User: The target is a ryanodine receptor Ryr domain-containing protein from Actinomycetes.

Target sequence: MSPEAVARVCHETNRAWQEVTGEAPSLPWEQAPAWQRESSLDGVRHALAGVGPEELHEAWCRHRLADGWRWGPTKDPELKTHPCLVPYGELPAVQRVKDDLFLTVVRVLGPLVSGGRRGAGPDVGGA

Starting antibody Fv, numbered sequentially along each chain: VH: QITLKESGPTLVKPTQTLTLTCTFSGFSISSPGIYVSWIRQPPGKALEWLALISSSDRVNNNPSLKSRLTVTKDTSKNQVVLTMTNMDPVDTATYYCARSNYLIALDYWGQGTLVTVSS VL: DIQMTQSPSSLSTSVGDRVTITCRASQGIAFALAWYQQKPGKAPKLLIYEADDLESGVASRFSGSGSGTDFTFTISSLQPEDVATYFCQQFFFGTGTFGQGTKLEIK

Predicted starting complex, target first:
Amino acid sequence: MSPEAVARVCHETNRAWQEVTGEAPSLPWEQAPAWQRESSLDGVRHALAGVGPEELHEAWCRHRLADGWRWGPTKDPELKTHPCLVPYGELPAVQRVKDDLFLTVVRVLGPLVSGGRRGAGPDVGGA
Amino acid sequence: QITLKESGPTLVKPTQTLTLTCTFSGFSISSPGIYVSWIRQPPGKALEWLALISSSDRVNNNPSLKSRLTVTKDTSKNQVVLTMTNMDPVDTATYYCARSNYLIALDYWGQGTLVTVSS
Amino acid sequence: DIQMTQSPSSLSTSVGDRVTITCRASQGIAFALAWYQQKPGKAPKLLIYEADDLESGVASRFSGSGSGTDFTFTISSLQPEDVATYFCQQFFFGTGTFGQGTKLEIK
Repeated sequence: MSPEAVARVCHETNRAWQEVTGEAPSLPWEQAPAWQRESSLDGVRHALAGVGPEELHEAWCRHRLADGWRWGPTKDPELKTHPCLVPYGELPAVQRVKDDLFLTVVRVLGPLVSGGRRGAGPDVGGA
Repeated sequence: QITLKESGPTLVKPTQTLTLTCTFSGFSISSPGIYVSWIRQPPGKALEWLALISSSDRVNNNPSLKSRLTVTKDTSKNQVVLTMTNMDPVDTATYYCARSNYLIALDYWGQGTLVTVSS
Repeated sequence: DIQMTQSPSSLSTSVGDRVTITCRASQGIAFALAWYQQKPGKAPKLLIYEADDLESGVASRFSGSGSGTDFTFTISSLQPEDVATYFCQQFFFGTGTFGQGTKLEIK
């Protein structure tokens, strides 16, 4: 199982949570922008190494800010605003679930991952 | 620029508590994704990971030693402190502190300090 | 829990030879593996992280490969300054178990 396949499961699991909670869902994995796929792959790398949800959230924020997102009271992909662009300690419990789901998927699937990190990069088809 | 240095006693008697301080510069333990780890190496033997502490105060200890280990940090002093209770001659080793970014690898190490446990 | 079995425990070979050292994990660890070089009296030096990524400033004769449970470290052409002990370390889910080490010597 490739690191990309794990990142895809994480991304699609998050999309399902977004729909249930009434948040505007991210685009499907195949249509997601490269920075978002790279962010998910970085998350998988960090989760495999055992980082906590705080570090995972902070890395997510870094990717969003680098793509021009800023804090706003509602998620708006056109304006690039997101209410979760705050320190981890300020996240509501319902939003912390996203980090917990991500870590849970990687914990379950991580022992099944094979292939090098380079061979699964979001912007590279292979080594 | 990035340096770490271990300090503390070099001789400890059996049953005593060891306290080692890692003082570092060129980075902050409060930076996202930064971890500081403690590792030891008995003379002529393999490296053994002991513990780590994160920017968010998350601590992970080697399970075989967890009841004996305490790791704390003082961000304002750029220090991480290891406390190890009930020292025994088998704990004689060189003790290192080292840092990692997102736990991927230990990219900077201190020079190490030899701690001898004997009567 | 995760044991790293490193082999061989020692190796003696000639300058210019290809050197291969292996580590086997007791369970799948994806690519969460690093390789270190340690010279006598010195702290370990990181050479390779995430199984096959070369650390900045490390000579290109060093390389790594593998994933899952089986990992290989290679020196393409042994140099005199490469005499050292080499260790692998896994970083799977927050615990860092080291291999036993491989002492590399020149004949």

All structures and binding effects discussed here are computed predictions, not measurements.

The first step is heavy-chain Y102T/light-chain F93N. How does it fare?

Expert: It is a large predicted loss. In the starting design, heavy-chain Y102 in CDR-H3 lies against target H46, V51, E55 and A59 and hydrogen-bonds to R62. Light-chain F93 in CDR-L3 covers target A47, L48, V106 and R107. Smaller polar side chains probably cannot fill in for these rings, though the variant has no reliable pose to confirm that. The start remains the working design.

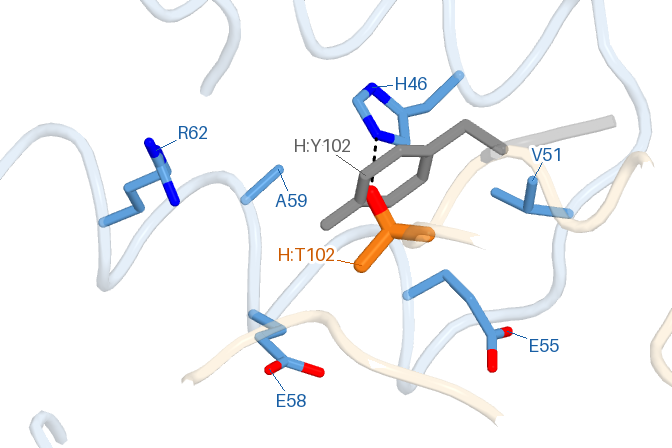
Heavy-chain Y102T, with the old side chain gray, the new one orange, and target residues including H46, V51, E55 and R62 blue. Each close-up shows one of several predicted models, with close polar atoms joined by dashes; the text goes by what most predictions agree on, which may be fewer bonds.

User: What about heavy-chain S54A/light-chain D53I?

Expert: Predicted binding is essentially unchanged. Heavy-chain 54 in CDR-H2 only grazes target E55 either way. Light-chain 53 in CDR-L2 trades a salt bridge to target R117 for packing against it, while heavy-chain S56 gains a hydrogen bond to target E55. These changes may offset one another, and neither swap is kept.

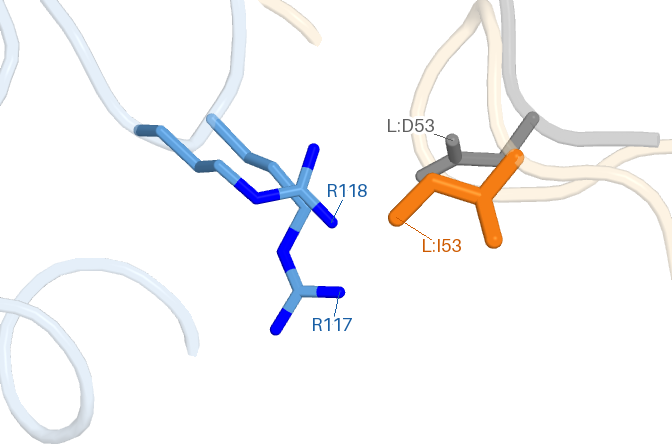
Light-chain D53I beside target R117 and R118.

User: How does heavy-chain Y35W/light-chain A30W do?

Expert: It ranks far lower and is dropped. Heavy-chain Y35 in CDR-H1 hydrogen-bonds to target E55, and light-chain A30 in CDR-L1 nestles against target L48 and V113. The variant cannot be placed with confidence, but tryptophan may be too bulky at either site.

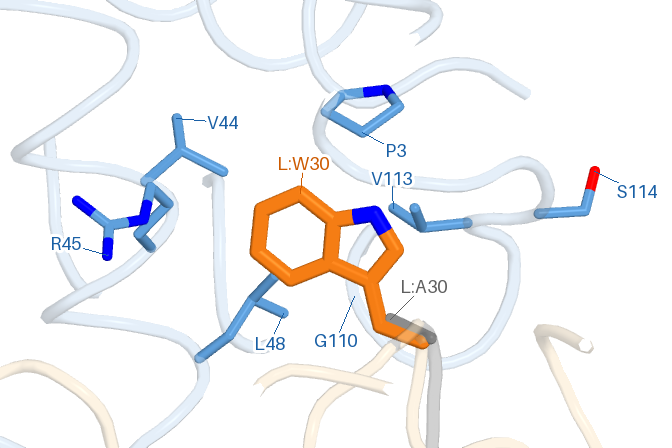
Light-chain A30W, overlaid on the earlier pose near target L48 and V113.

User: And heavy-chain Y102R/light-chain F93N?

Expert: This pair is predicted to be severely damaging and is not kept. No dependable complex emerges. Arginine is long but lacks the tyrosine ring, and would bring positive charge near target R62. Light-chain N93 again puts a polar group on a largely hydrophobic patch, so it could underlie both this loss and the first.

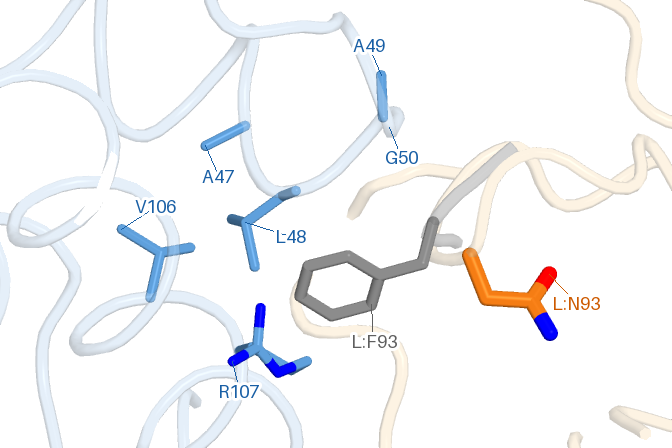
Light-chain F93N, overlaid on the earlier pose near target A47, L48, V106 and R107.

User: What happens with light-chain D52T/F91L?

Expert: Predicted binding is sharply reduced, so the working design stands. Light-chain D52 in CDR-L2 has no consistent target contact, and F91 in CDR-L3 only brushes target L48 and A49. Those contacts do not explain the loss, and the variant's pose is uncertain. The ring might support the shape of its loop.

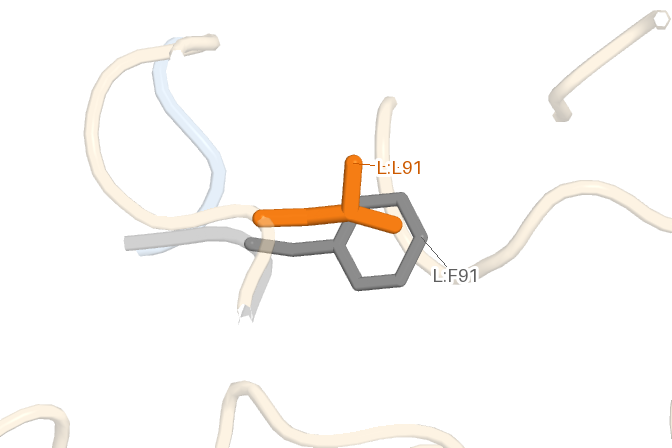
Light-chain F91L, overlaid on the earlier pose, with no target residue near enough to draw.

User: Next is heavy-chain Y35H/light-chain A30M.

Expert: That step ranks far lower and is set aside. Histidine may not reproduce tyrosine's contact with target E55, and methionine may crowd target L48 and V113. Without a trustworthy pose, both are inferences.

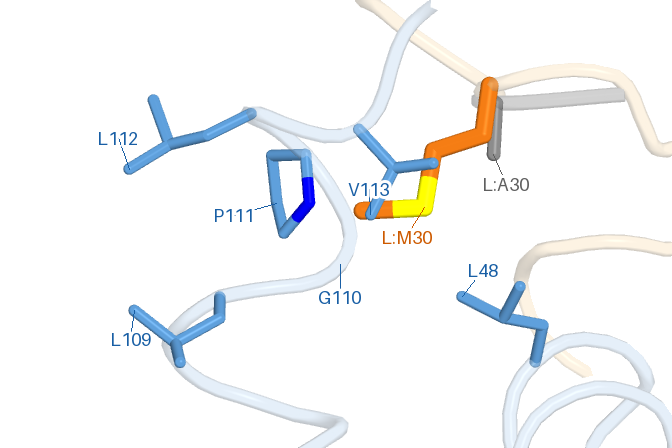
Light-chain A30M, overlaid on the earlier pose near target L48, G110 and V113.

User: How about heavy-chain Y35F/light-chain A30E?

Expert: These swaps are predicted to be strongly deleterious and are discarded. Phenylalanine lacks the hydroxyl that can bond to target E55, while glutamate puts charge beside hydrophobic target L48 and V113. Either could be responsible, and the new contacts remain unresolved.

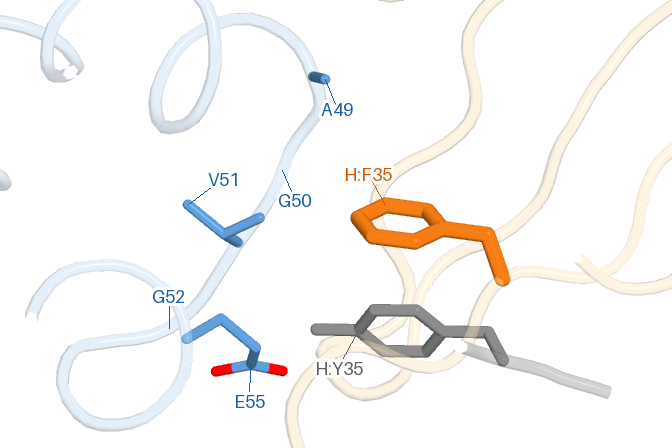
Heavy-chain Y35F near target V51, G52 and E55.

User: What does light-chain D52Q/G94T do?

Expert: It brings a large predicted loss and is not retained. Light-chain D52 has no stable partner on the target, but G94 in CDR-L3 forms a backbone-to-backbone hydrogen bond with target A49. Branched threonine may disfavor the loop shape that glycine allows, although there is no reliable pose and the swaps are not separated.

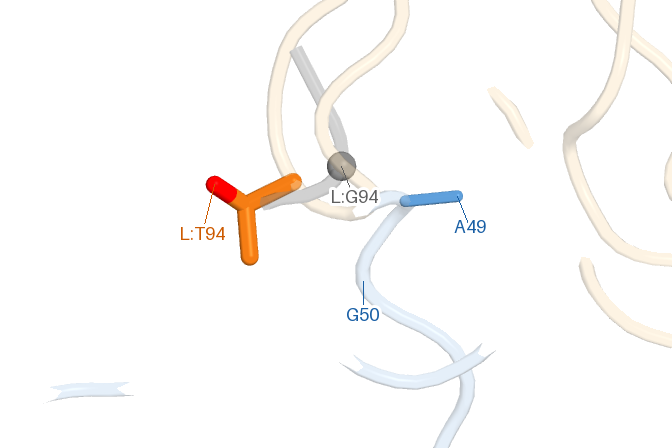
Light-chain G94T, overlaid on the earlier pose near target A49 and G50.

User: And heavy-chain Y35D/light-chain F93D?

Expert: Predicted binding falls steeply, leaving the start as the working design. The variant has no convincing placement. Both swaps replace a contacting ring with a short acid, plausibly repelling target E55 on the heavy-chain side and losing hydrophobic contact with target L48 and V106 on the light-chain side.

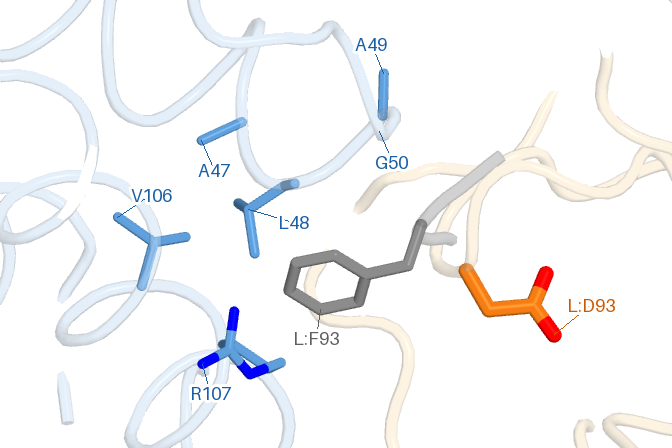
Light-chain F93D, overlaid on the earlier pose near target L48, V106 and R107.

User: What is the outcome of heavy-chain G33V/S56D?

Expert: It ranks far lower, and neither swap stays. Heavy-chain G33 in CDR-H1 skims target E55, and S56 in CDR-H2 rests against target E54. The new arrangement is uncertain, but valine could strain its loop, and aspartate would face an already acidic helix.

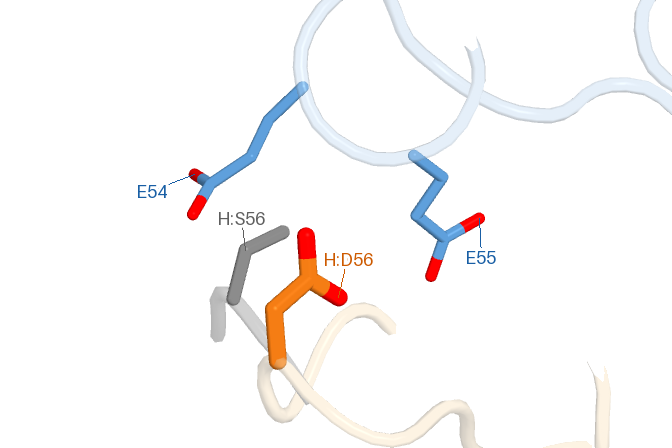
Heavy-chain S56D beside target E54 and E55.

User: How does heavy-chain S56F/L103P fare?

Expert: Predicted binding is improved, and this becomes the working design. Where serine meets only target E54, heavy-chain F56 spreads across target E54, E55 and E58, whose side-chain carbons can support a ring. In CDR-H3, proline gives up leucine's packing against target A49, G50 and V51.

Its neighbors adjust. Heavy-chain I104 reaches target A49, and heavy-chain Y102 leaves target V51, E55 and A59 to lie against R45 and hydrogen-bond to its backbone. The gain could come from the added ring, the rearranged loop or both.

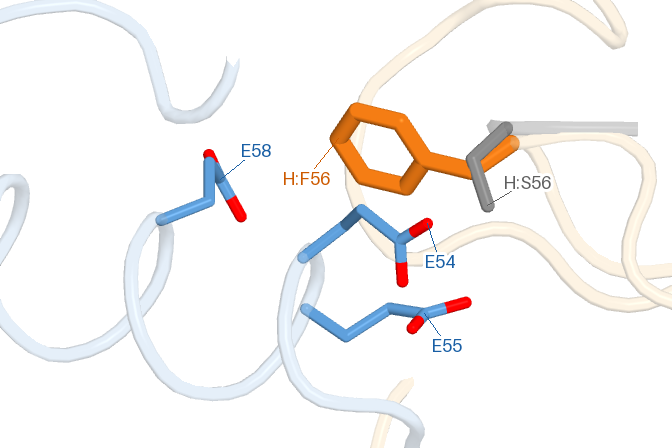
Heavy-chain S56F beside target E54, E55 and E58.

User: From there, what about light-chain D53E/F93L?

Expert: This is a predicted gain, and both swaps carry forward. Light-chain E53 keeps the salt bridge to target R117 and adds packing against it, perhaps through its longer reach. Light-chain L93 loses the ring's contacts with target A47, G50 and V106, but retains those with L48 and R107 and the backbone hydrogen bond to L48. A smaller hydrophobic residue thus seems sufficient, though neither swap can be credited alone.

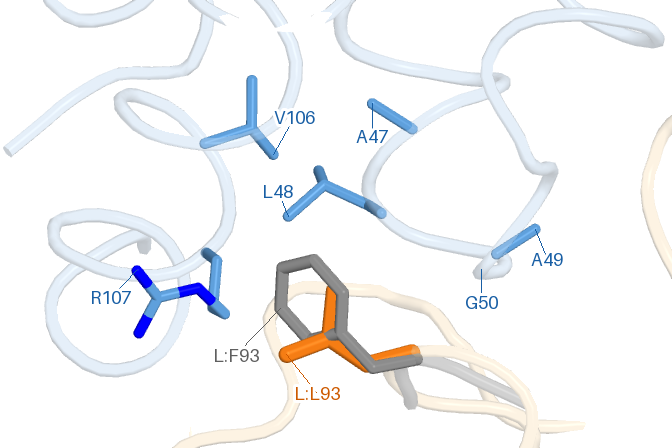
Light-chain F93L near target A47, L48, V106 and R107.

User: Next is heavy-chain F56K/light-chain E50Y.

Expert: The pair is predicted to be neutral and is not adopted. Heavy-chain K56 replaces the ring's broad packing with salt bridges to target E54 and E58. Light-chain Y50 in CDR-L2 still touches target R45 but forfeits glutamate's salt bridges to R45 and R117. Light-chain F31 also gains target V113, while heavy-chain P32 loses target E58. Charge pairing gained on one side may balance that lost on the other.

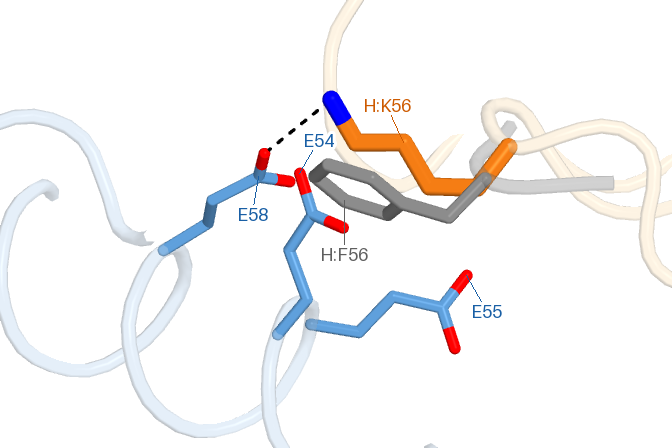
Heavy-chain F56K beside target E54, E55 and E58.

User: And heavy-chain F56K/light-chain A30W?

Expert: Predicted binding is greatly reduced, so the working design stays. No credible pose results. Since the lysine is tolerated in the previous pairing, suspicion falls on tryptophan crowding target L48 and V113. Every larger residue tried at light-chain 30 accompanies a large predicted loss, though always with another swap.

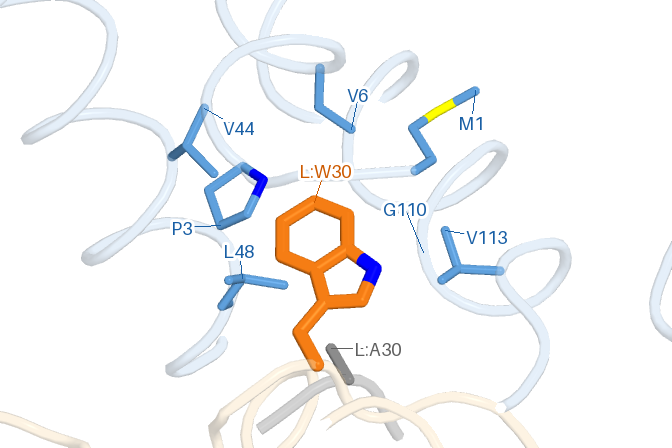
Light-chain A30W near target P3, L48 and V113.

User: What happens with heavy-chain Y35H/light-chain L93F?

Expert: It ranks lower and is not kept. Heavy-chain H35 replaces tyrosine's packing against target E55 with a hydrogen bond, and touches target V51. Light-chain F93 regains target A47 and V106, and light-chain D52 forms a salt bridge with target R117. However, the hydrogen bonds from heavy-chain S54 to target E55 and from light-chain G94 to target A49 disappear, which may outweigh the additions.

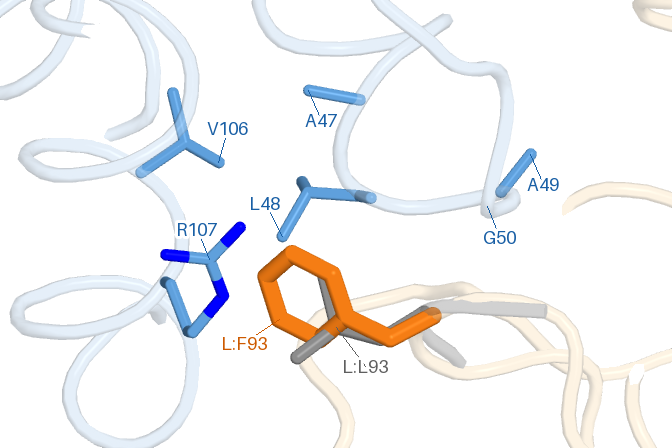
Light-chain L93F near target A47, L48, V106 and R107.

User: How about heavy-chain Y102R/light-chain L93W?

Expert: These swaps are predicted to be deleterious and are dropped. In the current working design, heavy-chain Y102 lies against target H46, V51 and E55, whereas arginine finds no lasting contact. Light-chain W93 reaches target A47, G50 and V106 and keeps the backbone bond to L48, but no longer packs against it. New contacts from heavy-chain R58 to target E55 and heavy-chain P103 to target H46 apparently do not compensate.

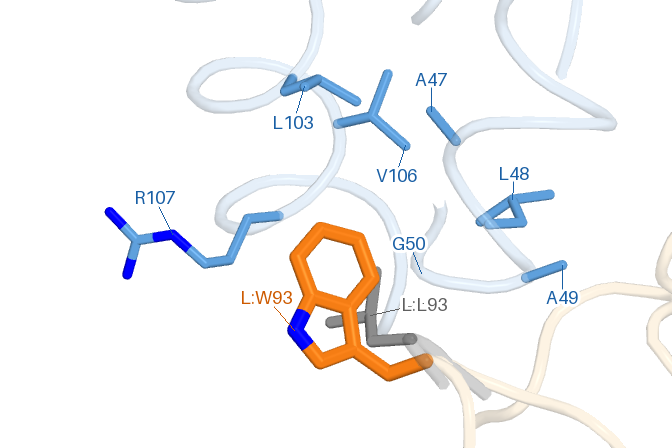
Light-chain L93W near target A47, L48, G50, V106 and R107.

User: What does heavy-chain S55R/I104G do?

Expert: It is predicted to be beneficial, and both swaps join the working design. Heavy-chain S55 in CDR-H2 has no persistent contact, but arginine lies along target E58 and forms a salt bridge with it. The heavy-chain G33 backbone also gains a hydrogen bond to that glutamate. In CDR-H3, G104 gives up isoleucine's contact with target A49, which heavy-chain Y102 picks up. Charge pairing is a plausible cause, but a more flexible loop may contribute.

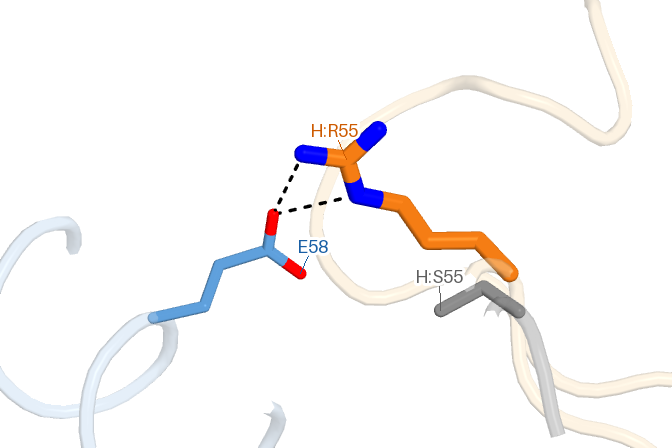
Heavy-chain S55R beside target E58.

User: Which design ranks highest overall?

Expert: The one carrying heavy-chain S55R/S56F/L103P/I104G and light-chain D53E/F93L. It ranks far higher than the start, and its interface is predicted with confidence.

Its sequence: VH: QITLKESGPTLVKPTQTLTLTCTFSGFSISSPGIYVSWIRQPPGKALEWLALISRFDRVNNNPSLKSRLTVTKDTSKNQVVLTMTNMDPVDTATYYCARSNYPGALDYWGQGTLVTVSS VL: DIQMTQSPSSLSTSVGDRVTITCRASQGIAFALAWYQQKPGKAPKLLIYEADELESGVASRFSGSGSGTDFTFTISSLQPEDVATYFCQQFFLGTGTFGQGTKLEIK

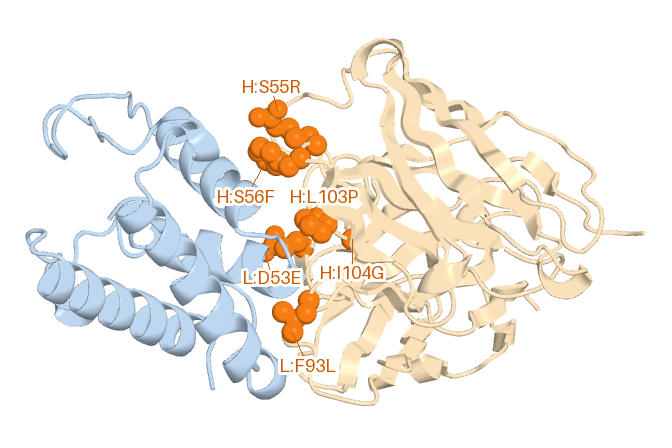
The whole final complex, with the target pale blue, the binder pale orange, and side chains that differ from the start as orange spheres.

User: What does this target want from a binder?

Expert: Along the target's acidic helix at E54, E55 and E58, the predictions favor positive charge, hydrogen-bond donors and rings. Heavy-chain R55 and R58 supply salt bridges, S54 and the G33 backbone supply hydrogen bonds, and Y35 and F56 provide packing. Nearby, they favor aromatic heavy-chain Y102 against target H46 and A49, followed by proline and glycine.

Around target L48, they favor a close hydrophobic fit from the light chain: small A30, aromatic F31 and medium-sized L93, with F91 and F92 alongside. The light-chain L93 and G94 backbones pair with target L48 and A49. Target R45 and R117 are met by acidic light-chain E50, with light-chain E53 also engaging the latter.

Because all swaps come in pairs, the cautions are inferences. The predictions argue against enlarging light-chain A30 or G94, putting polar residues at light-chain 93, replacing heavy-chain Y35 or Y102, and pointing acids at the acidic helix. Even residues with little contact, such as heavy-chain G33 and light-chain D52 and F91, look best left alone.